A lone tryptophan marks one edge of the binding site on the target, a tetratricopeptide repeat protein from Streptomyces. Beyond it lies a largely helical surface where leucines and prolines mingle with polar and charged side chains. All structures and changes in binding described here are computed predictions, not experimental observations.

The target sequence is: MAEIYRANDQPDLAVPLYEANLAHWQQTLGDHPNVLSTQLTLAETHQEAGAHQKALAVYRVALDRIEPTLGPENPLVTQIRARIDAAEHAASRSDR

The starting design is a minibinder of 91 residues: SLKRQIESMLLRIWLFLEMLKRYNPDDPEIQKELEELEEEAERAEKNEGSENGVEDLKKLVKKIRKFADRVPGDEDAREFFERHANAFLAN

In silico complex, binder last:
Amino acid sequence: MAEIYRANDQPDLAVPLYEANLAHWQQTLGDHPNVLSTQLTLAETHQEAGAHQKALAVYRVALDRIEPTLGPENPLVTQIRARIDAAEHAASRSDR
Amino acid sequence: SLKRQIESMLLRIWLFLEMLKRYNPDDPEIQKELEELEEEAERAEKNEGSENGVEDLKKLVKKIRKFADRVPGDEDAREFFERHANAFLAN
């Protein structure tokens, strides 16, 4: 469902569907990689919608969960940090 | 953009490889193959701006799919990876 909205350039409609899925999975799965995958998809969808501050919030939650477990040098951690940096730059231009 | 698609697929590769490592902690042959796939992912990341970067990443995605078919893994994580892989390979 949500993937269809993203494919049709309607990320704003996909966001609430991913948010509902994430809330459900966090309660049932915790630190499972599928929770992280959904978090990253939600953050990417927010960026497609131009909601860079919301994307930042989601990326930061994901980073806080995985960095203590995997360490700061883990490639997944460094990739998420790069995503945060890019979103911060985008948010700065949008909030001006 | 193409760069964002490549970076998204690489992130999903890193996530899936981490899941497979956690699912197979006591199998040294699987761990060695996963380390080799991680090295390929690092090379793909460094080469993402090249003319062949997309095709090299598509080859890596297909290689990971074949590897995942031969090793134990979480069925839900496998399904999430497959959806992202199918979307990427269709482009």

The binder meets the target mainly through helix 1, with further contacts from helix 2, helix 4 and a loop. Each trial makes one or two substitutions in the reference, meaning the best design so far, and is judged against it. Substitutions are carried forward only when a variant becomes the new reference.

The first trial, Asp74Tyr, replaces a binder loop residue that hydrogen-bonds to target His32. Predicted binding is essentially unchanged. The tyrosine only grazes target His32 and Pro33, while binder Asp76 gains a hydrogen bond to target Asn34, which may offset the lost one.

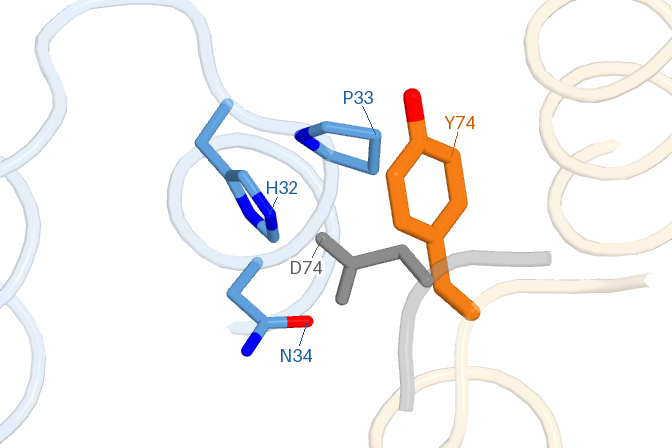
Asp74Tyr is shown with the old side chain in gray, the new one in orange, and target His32, Pro33 and Asn34 in blue. These views use one predicted model apiece and draw its polar contacts as dashes; the text counts only contacts that most of the models share.

Leu11Ile and Arg12Lys come together in helix 1, where the leucine rests against target Leu40, Leu76, Gln79 and Arg83, and the arginine forms a hydrogen bond with target Thr41 and a salt bridge with Glu44. The pair is predicted to impair binding. No reliable placement on the target emerges. Since hydrophobicity and charge are conserved, side-chain shape probably matters at one or both positions.

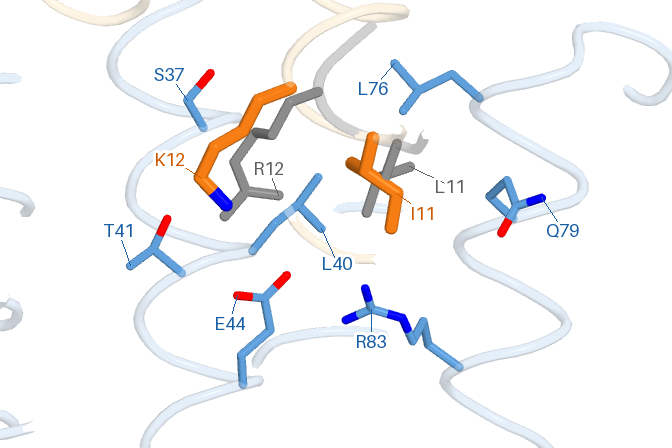
Leu11Ile and Arg12Lys appear with target Leu40, Thr41, Glu44, Leu76, Gln79 and Arg83.

Leu11Asn changes only the leucine, with its contacts around target Leu40 and Leu76. This variant underperforms in silico, and its bound position is uncertain. A short polar amide is presumably a poor cover for the target's leucines, being costly to withdraw from water.

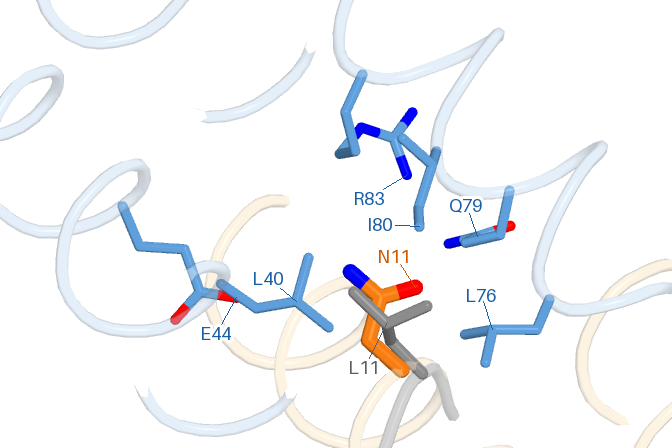
Leu11Asn is drawn among target Leu40, Leu76, Gln79, Ile80 and Arg83.

The next trial combines Arg4Leu, at a helix 1 residue that brushes target Gln47 and Glu48, with Glu45Met, at a helix 2 residue hydrogen-bonded to target Gln79. The computed effect is neutral. Leucine makes marginal contact with target Arg83, as methionine does with Gln79, suggesting that neither original side chain is essential.

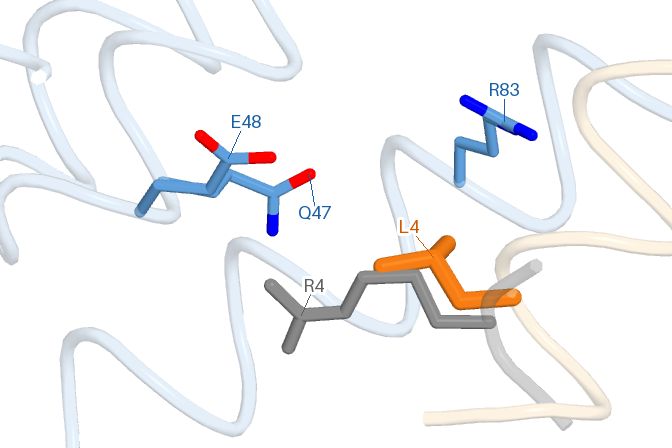
Arg4Leu is shown with target Gln47, Glu48 and Arg83.

Leu11Tyr puts an aromatic ring in place of the leucine lying on target Leu40 and its neighbors, while Ala77Glu alters a helix 4 residue in faint contact with target Asn34. The combination is computed to be unfavorable. The complex cannot be modelled with confidence; the ring may be too bulky for the leucine's space, although the added charge could also be responsible.

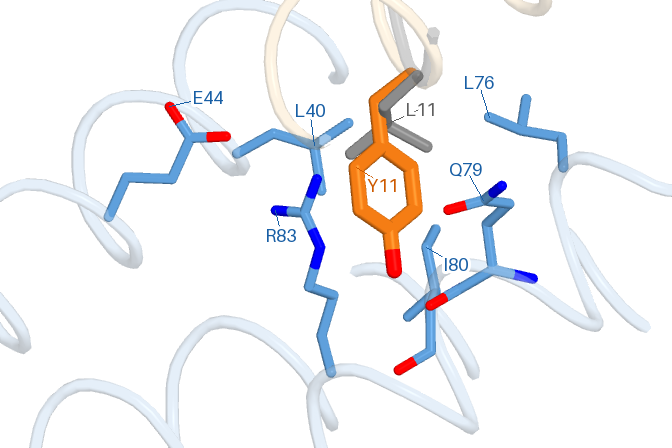
Leu11Tyr, with the variant laid onto the earlier design's pose, appears with target Leu40, Leu76, Gln79 and Arg83.

Glu7Ala trims a helix 1 residue whose backbone hydrogen-bonds to target Arg83. The variant performs on a par with the reference in silico. Alanine keeps the bond, as expected of an interaction that does not involve the binder's side chain.

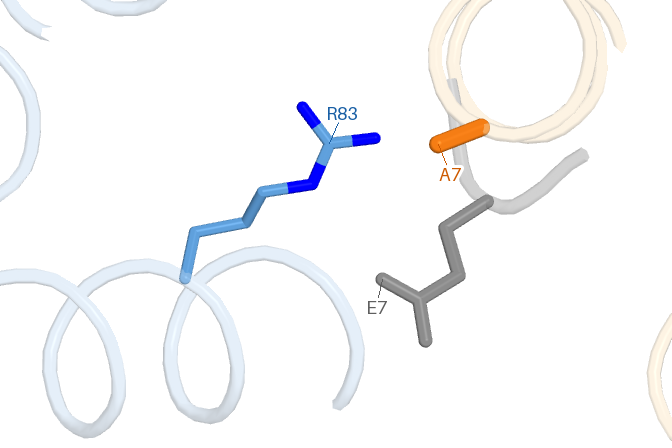
Glu7Ala is drawn beside target Arg83.

In helix 4, Phe80Tyr adds a hydroxyl to a ring that leans on target Asn34. Binding is predicted to stay much the same. The tyrosine lies against target Ser37 and hydrogen-bonds to Thr41, but binder Leu11 loses touch with target Leu76. The new bond may do little more than replace bonds to water.

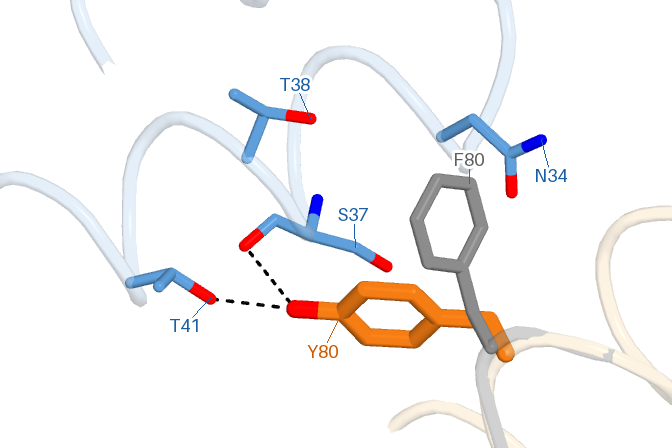
Phe80Tyr appears with target Asn34, Ser37, Thr38 and Thr41.

Arg12Ser shortens the helix 1 residue that engages target Thr41 and Glu44. The substitution is predicted to diminish binding. No dependable bound arrangement is found, and a reasonable inference is that serine is too short to reach both partners.

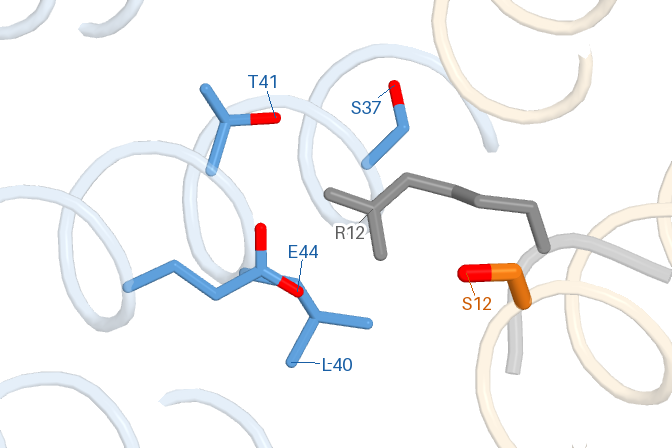
Arg12Ser is shown with target Ser37, Leu40, Thr41 and Glu44.

Arg12His exchanges the same arginine, bonded to target Thr41 and Glu44, for an imidazole. It is predicted to improve binding, and the variant becomes the reference. Histidine hydrogen-bonds to both partners, so the salt bridge appears dispensable. Binder Ser8 gains a hydrogen bond to target Arg6, binder Leu15 reaches target Leu40, and binder Leu11 trades target Leu76 and Gln79 for Glu44. A compact ring that still spans both polar groups may let the helix settle more favorably.

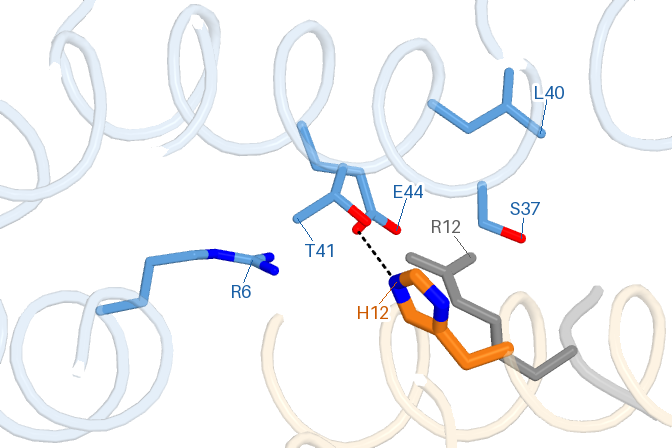
Arg12His is drawn with target Arg6, Leu40, Thr41 and Glu44.

Trp14Phe reduces a helix 1 ring that sits on target Pro75, and Glu45Asp shortens the helix 2 acid bonded to target Gln79. Together they outperform the reference in silico, and both are carried forward. Phenylalanine contacts target Pro75, Leu76 and Gln79, aspartate keeps the hydrogen bond, and binder Glu38 and Glu42 now meet target Pro75. The smaller side chains may allow a closer fit, though their contributions cannot be separated.

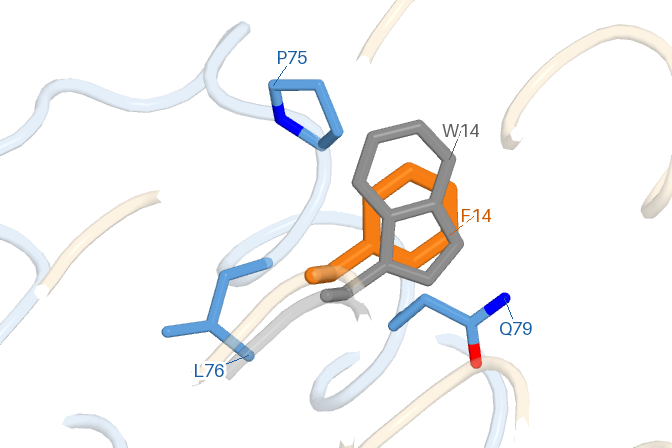
Trp14Phe appears with target Pro75, Leu76 and Gln79.

Glu38Phe replaces one of the helix 2 glutamates now resting on target Pro75. The change is computed to be unfavorable. The ring scarcely reaches the proline, and binder Glu42 loses its own contact there. Although aromatic rings often pair well with proline, this one seems poorly positioned to do so.

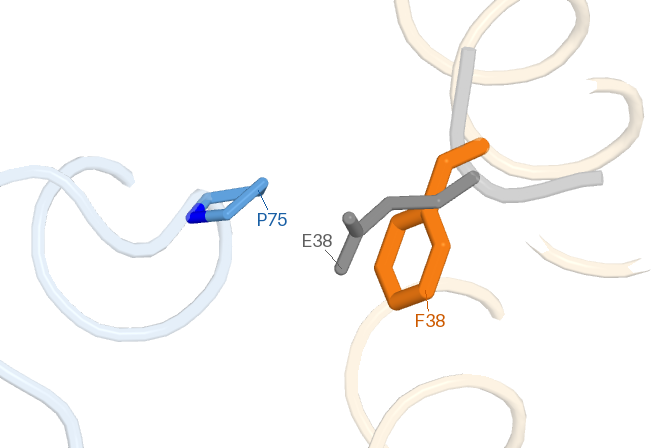
Glu38Phe is shown next to target Pro75.

Glu38Leu alters the same neighbor of target Pro75, accompanied by Asp76Glu at a helix 4 residue that lies against target Trp25 and bonds through its backbone to Asn34. The pair is predicted to impair binding severely. Both new residues keep those contacts, but binder Phe14 parts from target Leu76 and binder Phe80 from target Asn34. Position 38 may prefer glutamate to a hydrophobic residue, which would fit both variants there, but the longer acid at position 76 could share the blame.

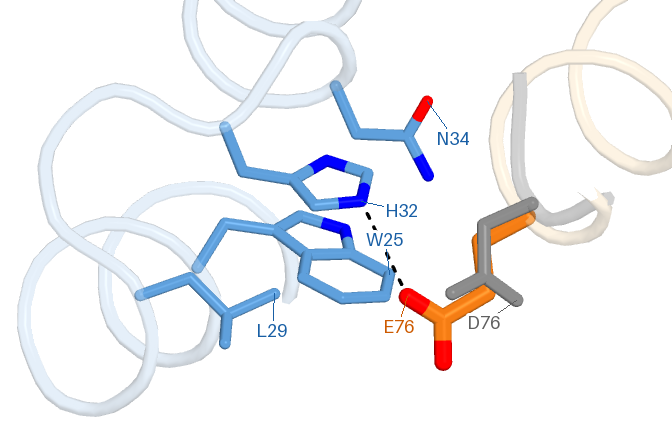
Asp76Glu is drawn with target Trp25, Leu29, His32 and Asn34.

Met19Gln places an amide where a helix 1 methionine touches target Pro33. It is predicted to boost binding and joins the reference. Glutamine retains that contact and adds hydrogen bonds to the proline's backbone and to target Ser37. Binder Arg22 also gains a salt bridge to target Asp31, and binder Asp74 meets target Pro33. The likely advantage is a side chain of similar length that satisfies polar groups methionine leaves unpaired.

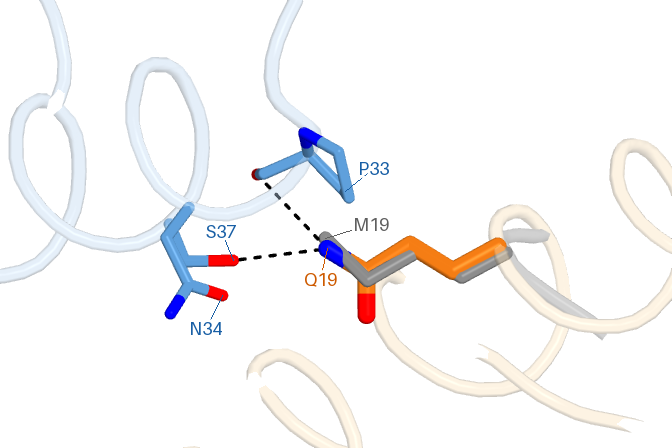
Met19Gln appears with target Pro33, Asn34 and Ser37.

Glu42Gln removes the charge from a helix 2 residue adjoining target Pro75. Computed binding hardly moves. Glutamine makes the same contact, which therefore seems not to depend on charge.

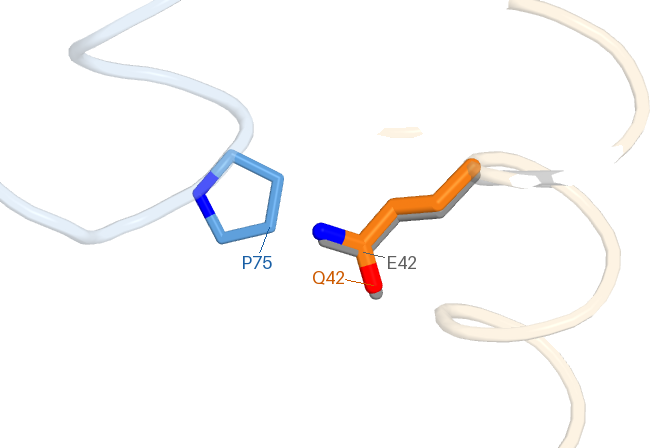
Glu42Gln is shown beside target Pro75.

Ser8Gln lengthens the helix 1 residue that hydrogen-bonds to target Arg6 and Glu44. The variant underperforms in silico by a wide margin. Glutamine touches target Glu44 but makes neither bond. Binder His12 also loses its bond to target Thr41, and binder Arg4 and Leu11 lose contact with target Glu48 and Glu44, respectively. This spread of losses suggests that the extra bulk displaces the helix.

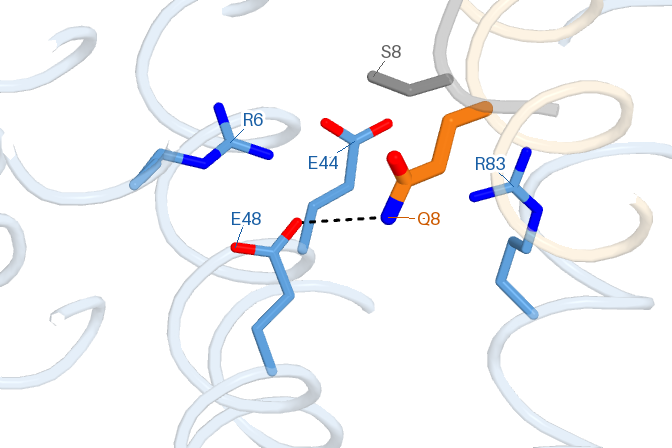
Ser8Gln is drawn with target Arg6, Glu44, Glu48 and Arg83.

Arg22Lys changes the helix 1 partner in the salt bridge with target Asp31, while Glu42Gly removes a side chain lying on target Pro75. No appreciable change in binding is predicted. Lysine preserves the bridge, glycine has no persistent contact, and binder His84 picks up target Glu3. Either positive residue apparently serves at position 22, and position 42 seems to contribute little.

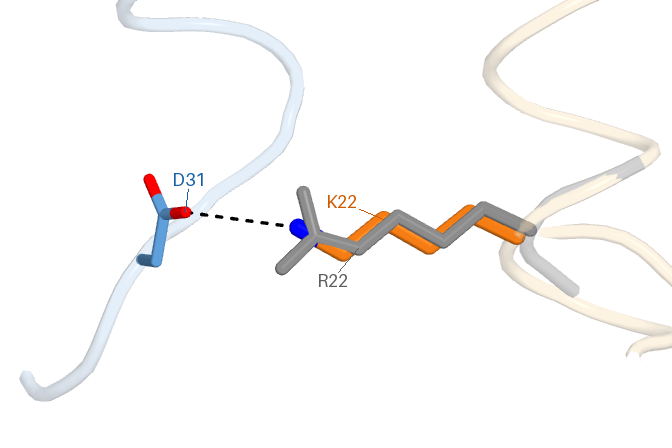
Arg22Lys appears with target Asp31.

Ser8Tyr moves the hydroxyl that bonds to target Arg6 and Glu44 onto the end of a ring. It is computed to be strongly unfavorable. Tyrosine lies against target Glu44 and Glu48 and bonds to the backbone of the former, but the link to Arg6 is gone. Binder Leu11 loses target Glu44 and Arg83, and binder Leu15 loses target Leu40, although binder His84 gains a bond to target Thr41. As with glutamine, a larger residue appears to spoil the fit of its neighbors.

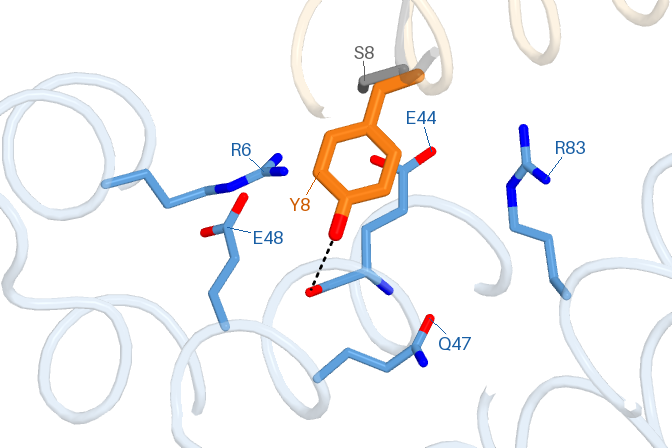
Ser8Tyr is shown with target Arg6, Glu44, Gln47, Glu48 and Arg83.

Leu11Gln makes a polar residue of the leucine that now contacts target Leu40, Glu44 and Arg83, and His84Thr replaces a helix 4 residue resting on target Thr41. The two are predicted to diminish binding sharply. Glutamine keeps only target Leu40, threonine finds no lasting partner, and binder Arg4, Leu15 and Arg83 each lose a contact. The result fits a preference for leucine at position 11, though it does not isolate that position.

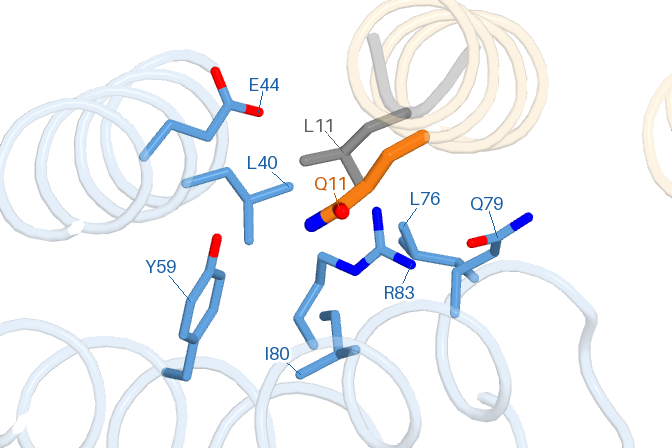
Leu11Gln is drawn among target Leu40, Glu44, Leu76, Gln79 and Arg83.

Asp76Pro introduces a rigid ring where the binder touches target Trp25 and forms a backbone hydrogen bond to Asn34. Predicted binding is about level with the reference. Proline keeps both interactions, while binder Asp74 gains a bond to target His32 and binder Arg22 loses its bridge to target Asp31. Proline is probably tolerated because the position lies near the start of helix 4.

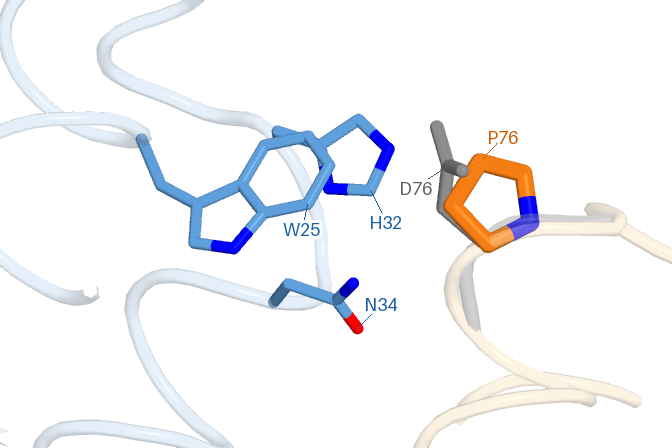
Asp76Pro appears with target Trp25, His32 and Asn34.

The best design overall carries Arg12His, Trp14Phe, Met19Gln and Glu45Asp. It far outperforms the starting design in silico, and its interface is predicted with confidence.

Its sequence is: SLKRQIESMLLHIFLFLEQLKRYNPDDPEIQKELEELEEEAERADKNEGSENGVEDLKKLVKKIRKFADRVPGDEDAREFFERHANAFLAN

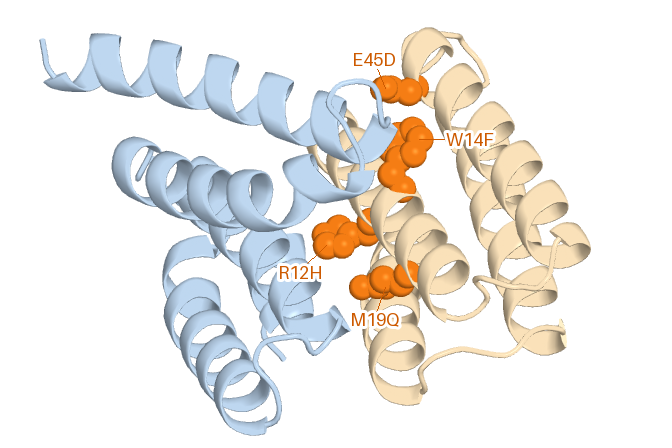
The whole final complex is shown with the target in pale blue, the binder in pale orange, and side chains that differ from the start as orange spheres.

Against this target, the predictions favor a binder whose first helix pairs a hydrophobic strip with closely fitted polar residues. Binder Leu11 and Leu15 cover the region around target Leu40, and binder Phe14 lies on target Pro75, Leu76 and Gln79. Alongside them, a small serine at position 8 bonds to target Arg6 and Glu44, a histidine at 12 spans target Thr41 and Glu44, and a glutamine at 19 bonds to target Ser37 and the backbone of Pro33. Helix 2 lends support through Glu38 and Asp45, and helix 4 extends the interface to target Trp25 and Asn34.

Binder positions 4, 7, 22, 42, 74 and 80 accept the alternatives tried with little predicted effect, as does position 76 with proline. The predictions argue against enlarging Ser8, shortening residue 12 to serine, or making Leu11 polar. Less conclusively, because paired substitutions supply much of the evidence, they also disfavor other shapes at position 11 and hydrophobic replacements for Glu38.